# Mutations in a minibinder against a DUF4287 domain-containing protein

The target was a DUF4287 domain-containing protein from the Terrabacteria group.

Target sequence: MTTTSRIESIERATGRAWPDWLAWFDSISAAELDHHTIATHLLTELDGMVDNLGWWAQATANTYEHHIGRRVPGQQPDGTFRLSVSRATKLGMQQLIDTWTPFAANDPEVLALLAAEPRVSGTEKRITWRVKGTHDTAITVISEPKGDIASIVVQHGGLASAEVAAETKAIWLSAVERFLG

Starting binder sequence: SEENKEIFDRIERDFESAIEDNPDFSEEEGEELIELFREFKGSEDPDESIKELYDELYENDEDFLYFFLYLIEQ

Folding the sequences together gives this model.
Amino acid sequence: MTTTSRIESIERATGRAWPDWLAWFDSISAAELDHHTIATHLLTELDGMVDNLGWWAQATANTYEHHIGRRVPGQQPDGTFRLSVSRATKLGMQQLIDTWTPFAANDPEVLALLAAEPRVSGTEKRITWRVKGTHDTAITVISEPKGDIASIVVQHGGLASAEVAAETKAIWLSAVERFLG
Amino acid sequence: SEENKEIFDRIERDFESAIEDNPDFSEEEGEELIELFREFKGSEDPDESIKELYDELYENDEDFLYFFLYLIEQ
């Protein structure tokens, strides 16, 4: 759902036009408040206007934060950054993980990002290779099937900044290209 | 555990309520989100399931991600 579509939903659910919401946000100096504090104020303000206070408080706070430009690409709710790299393969779901595991164990640039031994888990719908990364980050490589073949999805979260995320993404892009050969 | 099961049951009810309260949300989108949650609720590894659900919500609906995080902090 897009931000514009959410604005219309908020207006309909609350009966209050978005400009009036912006005036209310100004009245509490919301631009200086963090997400949690904004949502807490909304729990009170939305009482009697909507039934699902928790849902609408989160949705309205998010919509406001997008409006003021607070959200940056790749930033997670805890303030750290996450990257994602995805590529189609010709490998089956299990085959992809079975091929990735020894590749990652022998690729020096991938190894430089790891701080622990990987663990593999999965369901009938996806298999996930997980490992702690350097600097307390988290790395997940997912084998995501689309029919008889799977895509490789690399996710690396907990990164300290957008710049570190961009640099690390370049490393992963290169690694995935080497993996695919 | 029974505490974890009760927490997940409450979260499921609250997700269903949020989907019903958002009329711009198609019935197909709502069913997909609930099915996704039930898949992870039934998983043998709850910590991995929470992380996978987080990743799916992050990619598909930021508002439900923040609502999910709010609910698990209750």
């Amino acid at each position: 759902m897009t931000t514009t579509s959410r604005i219309e939903s908020i207006e309909r659910a609350t009966g209050r036009a978005w400009p009036d919401w912006l005036a209310w946000f100004d009245s509490i100096s919301a631009a200086e408040l963090d997400h949690h504090t904004i949502a807490t104020h909304l729990l009170t303000e939305l009482d009697g206007m909507v039934d699902n206070l928790g849902w609408w408080a989160q949705a309205t706070a998010n919509t406001y934060e997008h409006h003021i430009g607070r959200r940056v690409p790749g930033q997670q709710p805890d303030g750290t950054f996450r990257l994602s790299v995805s590529r189609a393969t010709k490998l089956g779901m299990q085959q992809l993980i079975d091929t990735w595991t020894p590749f990652a164990a022998n690729d020096p640039e991938v190894l430089a990002l790891l701080a622990a031994e990987p663990r593999v888990s999965g369901t009938e719908k996806r298999i996930t290779w997980r490992v702690k990364g350097t600097h307390d980050t988290a790395i997940t490589v997912i084998s995501e099937p689309k029919g008889d073949i799977a895509s490789i999805v690399v996710q690396h979260g907990g990164l300290a900044s957008a710049e570190v995320a961009a640099e690390t993404k370049a490393i992963w892009l290169s690694a995935v290209e080497r993996f695919l050969g | 555990s029974e505490e974890n099961k009760e927490i997940f049951d409450r979260i499921e009810r609250d997700f269903e309520s949020a989907i019903e309260d958002n009329p711009d949300f198609s019935e197909e989108e709502g069913e997909e989100l609930i099915e996704l949650f039930r898949e992870f609720k039934g998983s043998e590894d709850p910590d991995e399931s929470i992380k996978e659900l987080y990743d799916e919500l992050y990619e598909n609906d930021e508002d439900f991600l923040y609502f999910f995080l709010y609910l698990i902090e209750q």

All structures and binding outcomes here were computed predictions, not experimental measurements.

## Ala18Thr + Glu48Ala + Glu62Asp

In the starting binder, Ala18 packed against target Trp55, Glu48 formed a salt bridge with target Arg130, and Glu62 bonded to target His66 and Arg71. The mutations appeared to leave predicted affinity far lower. No reliable pose emerged; lost charge pairing was a plausible cause, although no single mutation could be blamed.

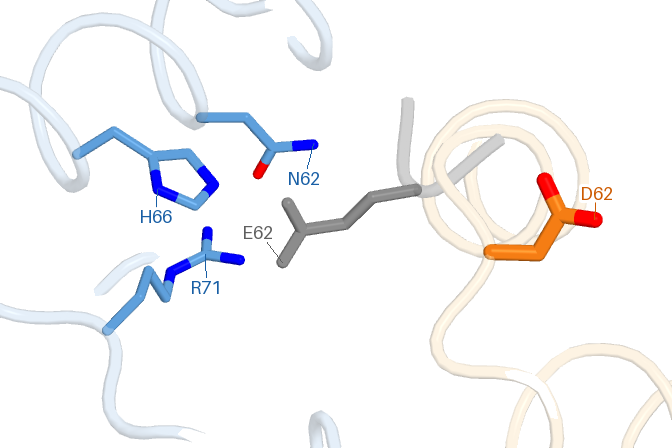
Glu62Asp overlaid on the earlier pose near target Asn62, His66 and Arg71, with the old side chain gray, the new one orange and target residues blue. Here and below, any dashes link polar atoms that lie close in one sampled model; the description keeps to bonds found in a majority of the models.

## Lys51Phe + Glu52Gln

In the binder's third helix, Lys51 grazed target Arg130, while Glu52 formed a salt bridge with it and a hydrogen bond to target Thr128. With both mutations, the target was predicted to be held more weakly. Phe51 found no steady partner and Gln52 only packed against Arg130, suggesting that the negative charge had been useful.

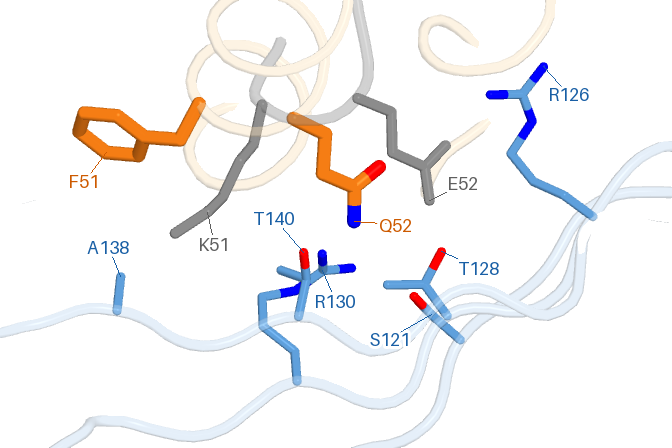
Lys51Phe + Glu52Gln near target Thr128 and Arg130.

## Glu48Lys

This mutation reversed the binder charge paired with target Arg130 from the third helix. Predicted affinity was greatly diminished relative to the starting design. The variant had no dependable pose, consistent with an attraction turning into repulsion.

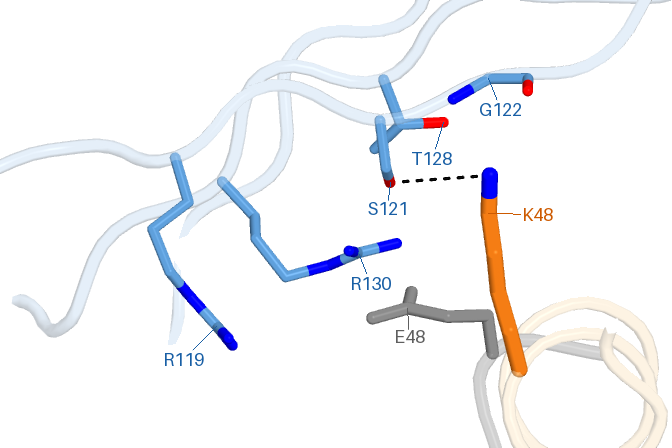
Glu48Lys near target Arg119 and Arg130.

## Phe64Tyr + Leu69Tyr

In the binder's fourth helix, Phe64 rested on target Trp55 and Leu69 on target Pro77. In this variant, the modelled interaction was severely weakened. Its placement was uncertain, but added hydroxyls or extra bulk may have suited these nonpolar contacts poorly.

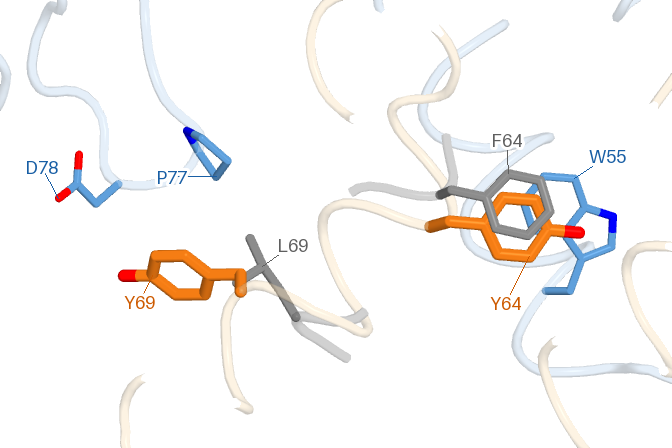
Phe64Tyr + Leu69Tyr overlaid on the earlier pose near target Trp55 and Pro77.

## Asp55Ala + Glu59Val

Binder Asp55 and Glu59, a helical turn apart, both formed salt bridges with target Arg82. Replacing them appeared to leave computed affinity much lower. No trustworthy pose was found, perhaps because neither nonpolar replacement could balance the arginine's charge.

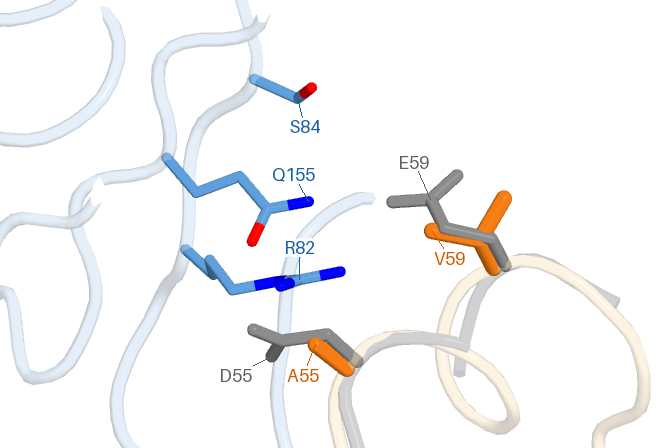
Asp55Ala + Glu59Val overlaid on the earlier pose near target Arg82.

## Tyr58Gly

Binder Tyr58 packed against target Arg82 from the end of the third helix. With glycine there, the target was expected to be held far more weakly. The complex could not be modelled reliably. Glycine offers no side chain for packing and may also have loosened the helix.

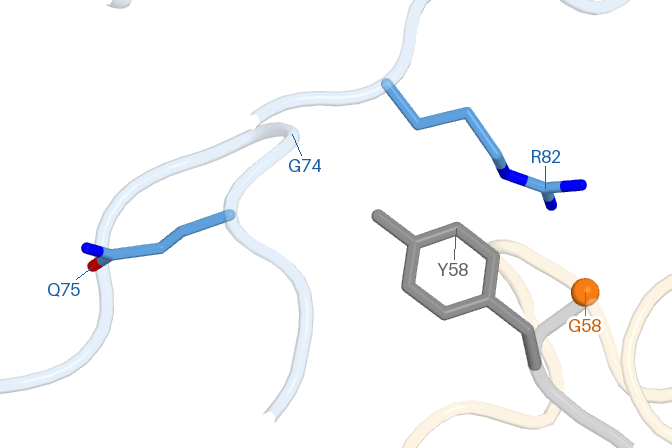
Tyr58Gly overlaid on the earlier pose near target Gln75 and Arg82.

## Glu48Gln

This mutation neutralised the binder glutamate paired with target Arg130 while roughly preserving its shape. Predicted affinity fell sharply from that of the starting design. Again no pose was dependable. Since glutamine fared as lysine had, the negative charge itself probably mattered.

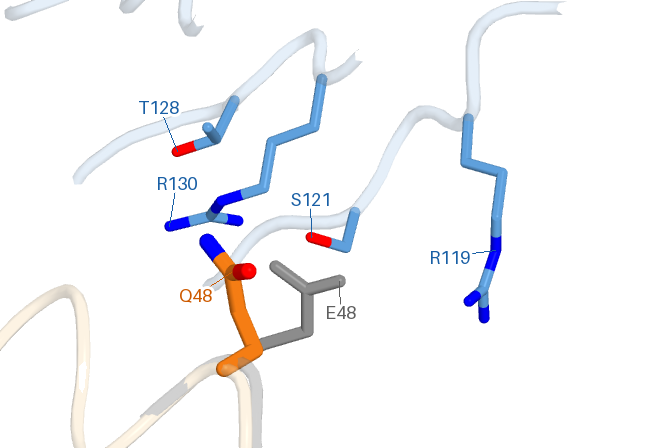
Glu48Gln overlaid on the earlier pose near target Arg130.

## Glu32Lys + Glu35Gly + Glu56Asp

Glu32 and Glu35, in the binder's second helix, had no steady target contacts. Binder Glu56 paired with target Arg126 but lay near the like charge of target Glu144. In this variant, the predicted interaction was strengthened, and it became the best design so far.

Lys32 formed a salt bridge with Glu144, and the shorter Asp56 kept Arg126 without crowding Glu144, while Gly35 made no lasting contact. Binder Glu39 also reached Arg126, and binder Asn22 and Phe25 packed on target Trp56 and Trp55, respectively. Better charge matching probably helped, although no mutation was isolated.

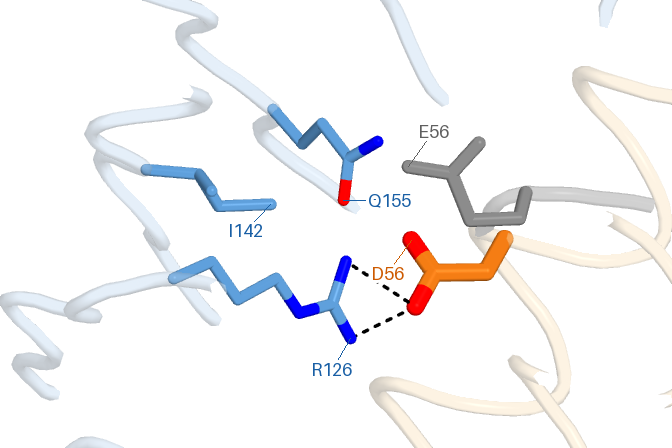
Glu56Asp near target Arg126.

## Ser17Lys + Ala18Leu

In the binder's first helix, Ser17 now only brushed target Asn52, and Ala18 lay against target Trp55. The pair appeared to leave predicted affinity higher and was carried forward with the preceding mutations.

Lys17 had no steady partner, whereas Leu18 kept the Trp55 contact. Binder Asn22 and Asp63 stopped packing on target Trp56 and Arg6, respectively. Leucine may have covered the indole ring better, but its effect was not separated from that of Lys17.

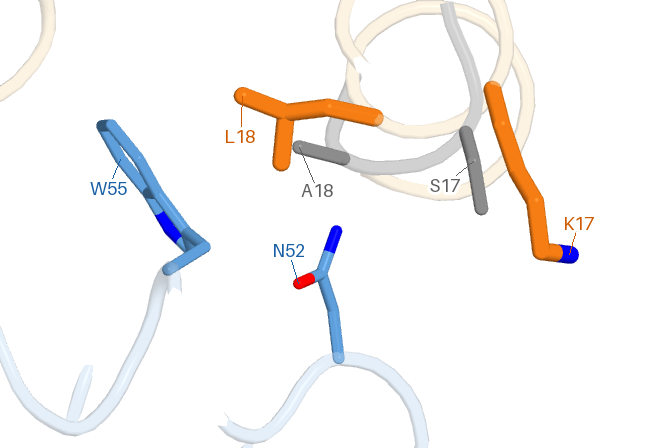
Ser17Lys + Ala18Leu near target Asn52 and Trp55.

## Phe67Tyr

Phe67, in the binder's fourth helix, packed against target Gly54 and Trp55. With tyrosine, the target was predicted to be held more tightly, and this variant became the best design so far.

The ring kept its packing and the residue gained a hydrogen bond to target Asn52, the likely source of the benefit. The pose shifted, restoring binder Asp63's packing on target Arg6. Binder Lys32, Glu39 and Glu52 lost contacts with target Glu144, Arg126 and Arg130, respectively.

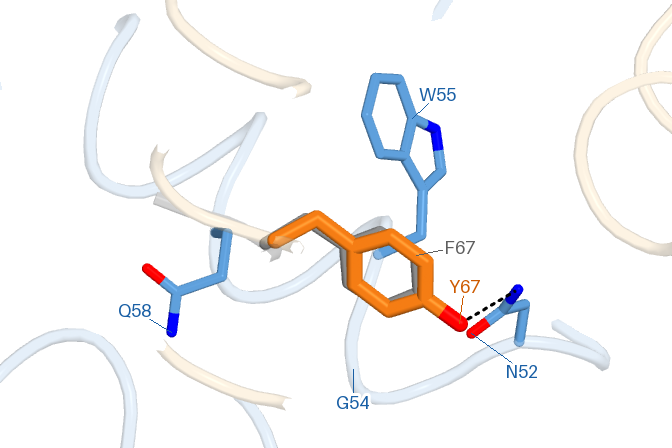
Phe67Tyr near target Asn52, Gly54 and Trp55, with the old binder overlaid on the new pose.

## Phe25Ile + Asp63Leu

Binder loop residue Phe25 packed on target Trp55. Binder Asp63 lay against target Trp55 and Ala59, with a salt bridge to target Arg6 and a hydrogen bond to target Asn62. Predicted affinity dropped far below that of the best design so far.

In a shifted pose, Ile25 left Trp55 and Leu63 packed without the polar bonds. Salt bridges gained by binder Lys32 and Glu52 apparently did not compensate.

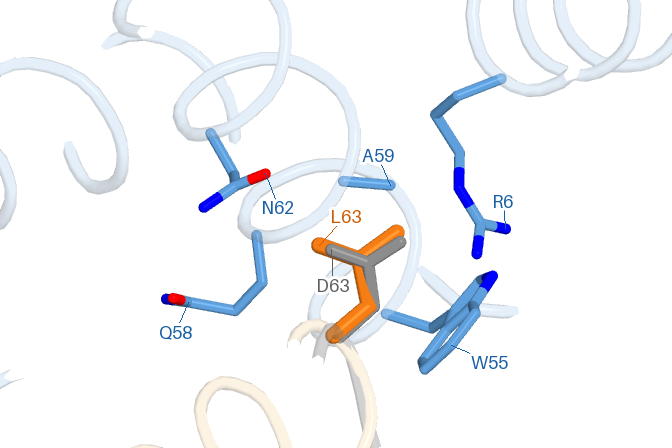
Asp63Leu near target Arg6, Trp55 and Asn62, with the old binder overlaid on the new pose.

## Asn22Ala + Leu33Ala

Binder loop residue Asn22 made only glancing contact with target Trp55 and Trp56, and binder Leu33 had no steady target partner. In this variant, the computed interaction was greatly weakened.

The pose moved, and neither alanine engaged the target. The contacts did not explain the loss; the original residues may have supported the binder's fold.

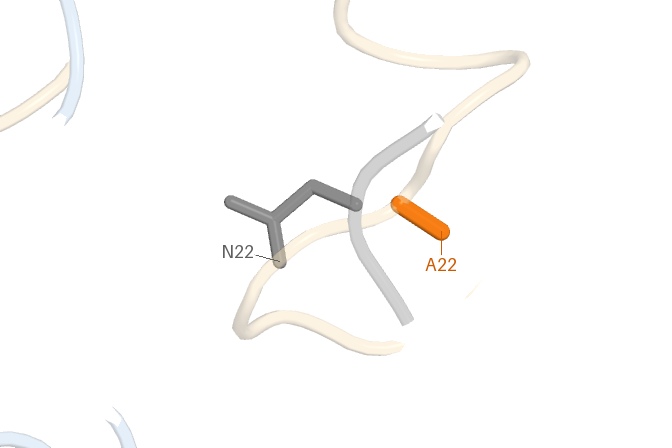
Asn22Ala, with the old binder overlaid on the new pose and no target residue close enough to draw.

## Leu18Thr + Asn22Met

Binder Leu18 packed on target Trp55, which binder Asn22 only skimmed. These mutations appeared to leave predicted affinity far lower.

Both new residues touched Trp55, and Thr18 hydrogen-bonded to target Asn52. However, the pose shifted, binder Phe25 lost Trp55, and binder Lys51 approached the like charge of target Arg119. The new contacts may have been poor substitutes for the leucine and phenylalanine packing.

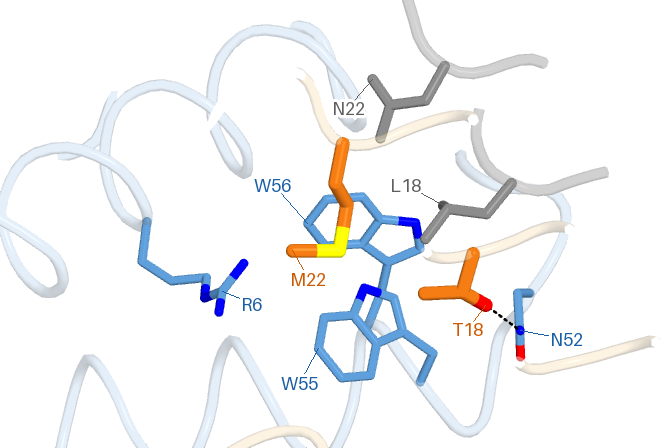
Leu18Thr + Asn22Met near target Asn52, Trp55 and Trp56.

## Glu52Asp + Glu59Ala + Asp63Leu

Binder Glu52 and Glu59 no longer had steady target partners, whereas binder Asp63 bonded to target Arg6 and Asn62. With these mutations, the target was expected to be held much more weakly.

The pose shifted, Asp52 and Ala59 remained unengaged, and Leu63 again packed without polar bonds. This repetition implicated the loss of Asp63, although it was never changed alone.

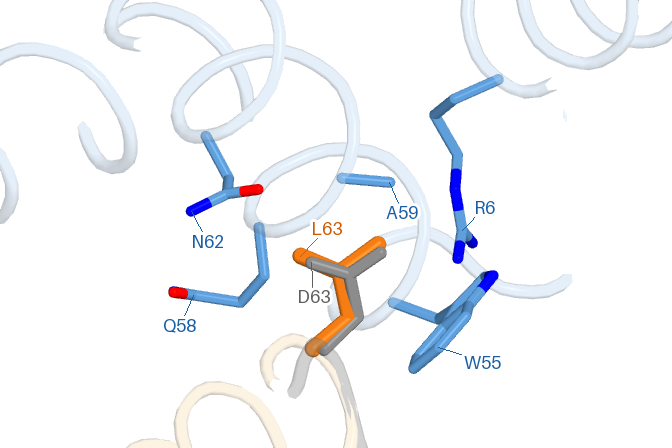
Asp63Leu near target Arg6, Ala59 and Asn62, with the old binder overlaid on the new pose.

## Phe25Met + Tyr66Trp

Binder Phe25 rested on target Trp55. Binder Tyr66 packed among target His35, Gln58, Asn62 and Arg71, hydrogen-bonding to the arginine. Predicted affinity was greatly diminished relative to the best design so far.

Met25 lost Trp55 as the pose moved. Trp66 reached target Pro77 and bonded to Asn62, but gave up Gln58 and the Arg71 hydrogen bond. Either the missing ring at 25 or the larger one at 66 could have been responsible.

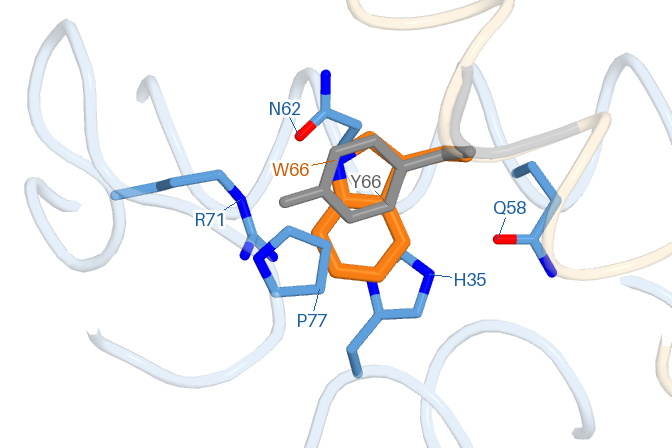
Tyr66Trp near target His35, Asn62 and Arg71, with the old binder overlaid on the new pose.

## Asp63Glu + Phe64Tyr + Tyr66His

In the binder's fourth helix, Asp63 paired with target Arg6, Phe64 packed on target Trp55, and Tyr66 bonded to target Arg71. In this variant, the modelled interaction was severely weakened. No reliable pose remained, so the conserved charge and rings apparently did not suffice, perhaps because reach and shape also mattered.

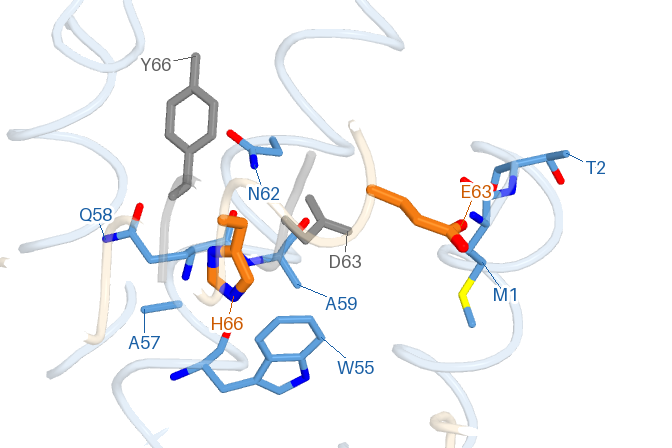
Asp63Glu + Tyr66His overlaid on the earlier pose near target Trp55, Gln58 and Asn62.

## What the target wanted from a binder

The best design overall carried Ser17Lys + Ala18Leu + Glu32Lys + Glu35Gly + Glu56Asp + Phe67Tyr. It was predicted to bind far better than the starting design, and its interface was modelled with confidence.

Final binder sequence: SEENKEIFDRIERDFEKLIEDNPDFSEEEGEKLIGLFREFKGSEDPDESIKELYDDLYENDEDFLYYFLYLIEQ

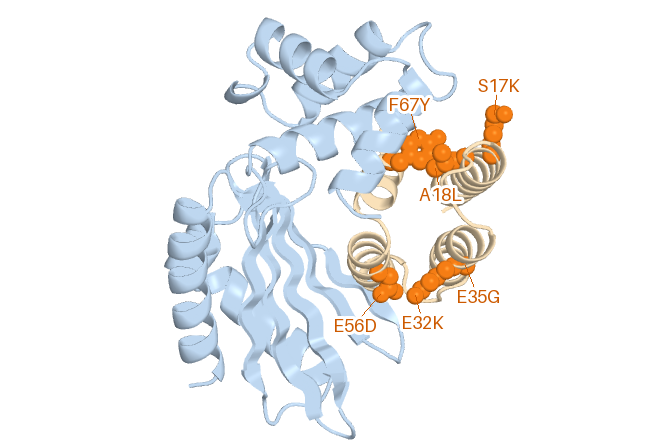
The whole final complex, with the target pale blue, the binder pale orange and side chains differing from the start shown as orange spheres.

The predictions favored hydrophobic cover for target Trp55, supplied by binder Leu18, Phe25, Phe64 and Tyr67. Tyrosine at 67, which also bonded to target Asn52, was the only gain traced to a single mutation. Binder Tyr66 added packing and a hydrogen bond to target Arg71, while binder Tyr70 lay against target Gly54 and Gln58.

Around these rings, the predictions favored acidic binder residues facing target arginines: Asp24 at Arg12, Asp61 and Asp63 at Arg6, and Glu62 at Arg71. Binder Glu48 and Tyr58 mattered in the starting design, although neither made a steady contact in the final interface.

The predictions argued against removing acids paired with arginines and against glycine at binder position 58. With less certainty, since the mutations came in groups, they also disfavored threonine at 18, replacement of Phe25, Asp63 or Tyr66, tyrosine at 64, and trimming Asn22 and Leu33 to alanine.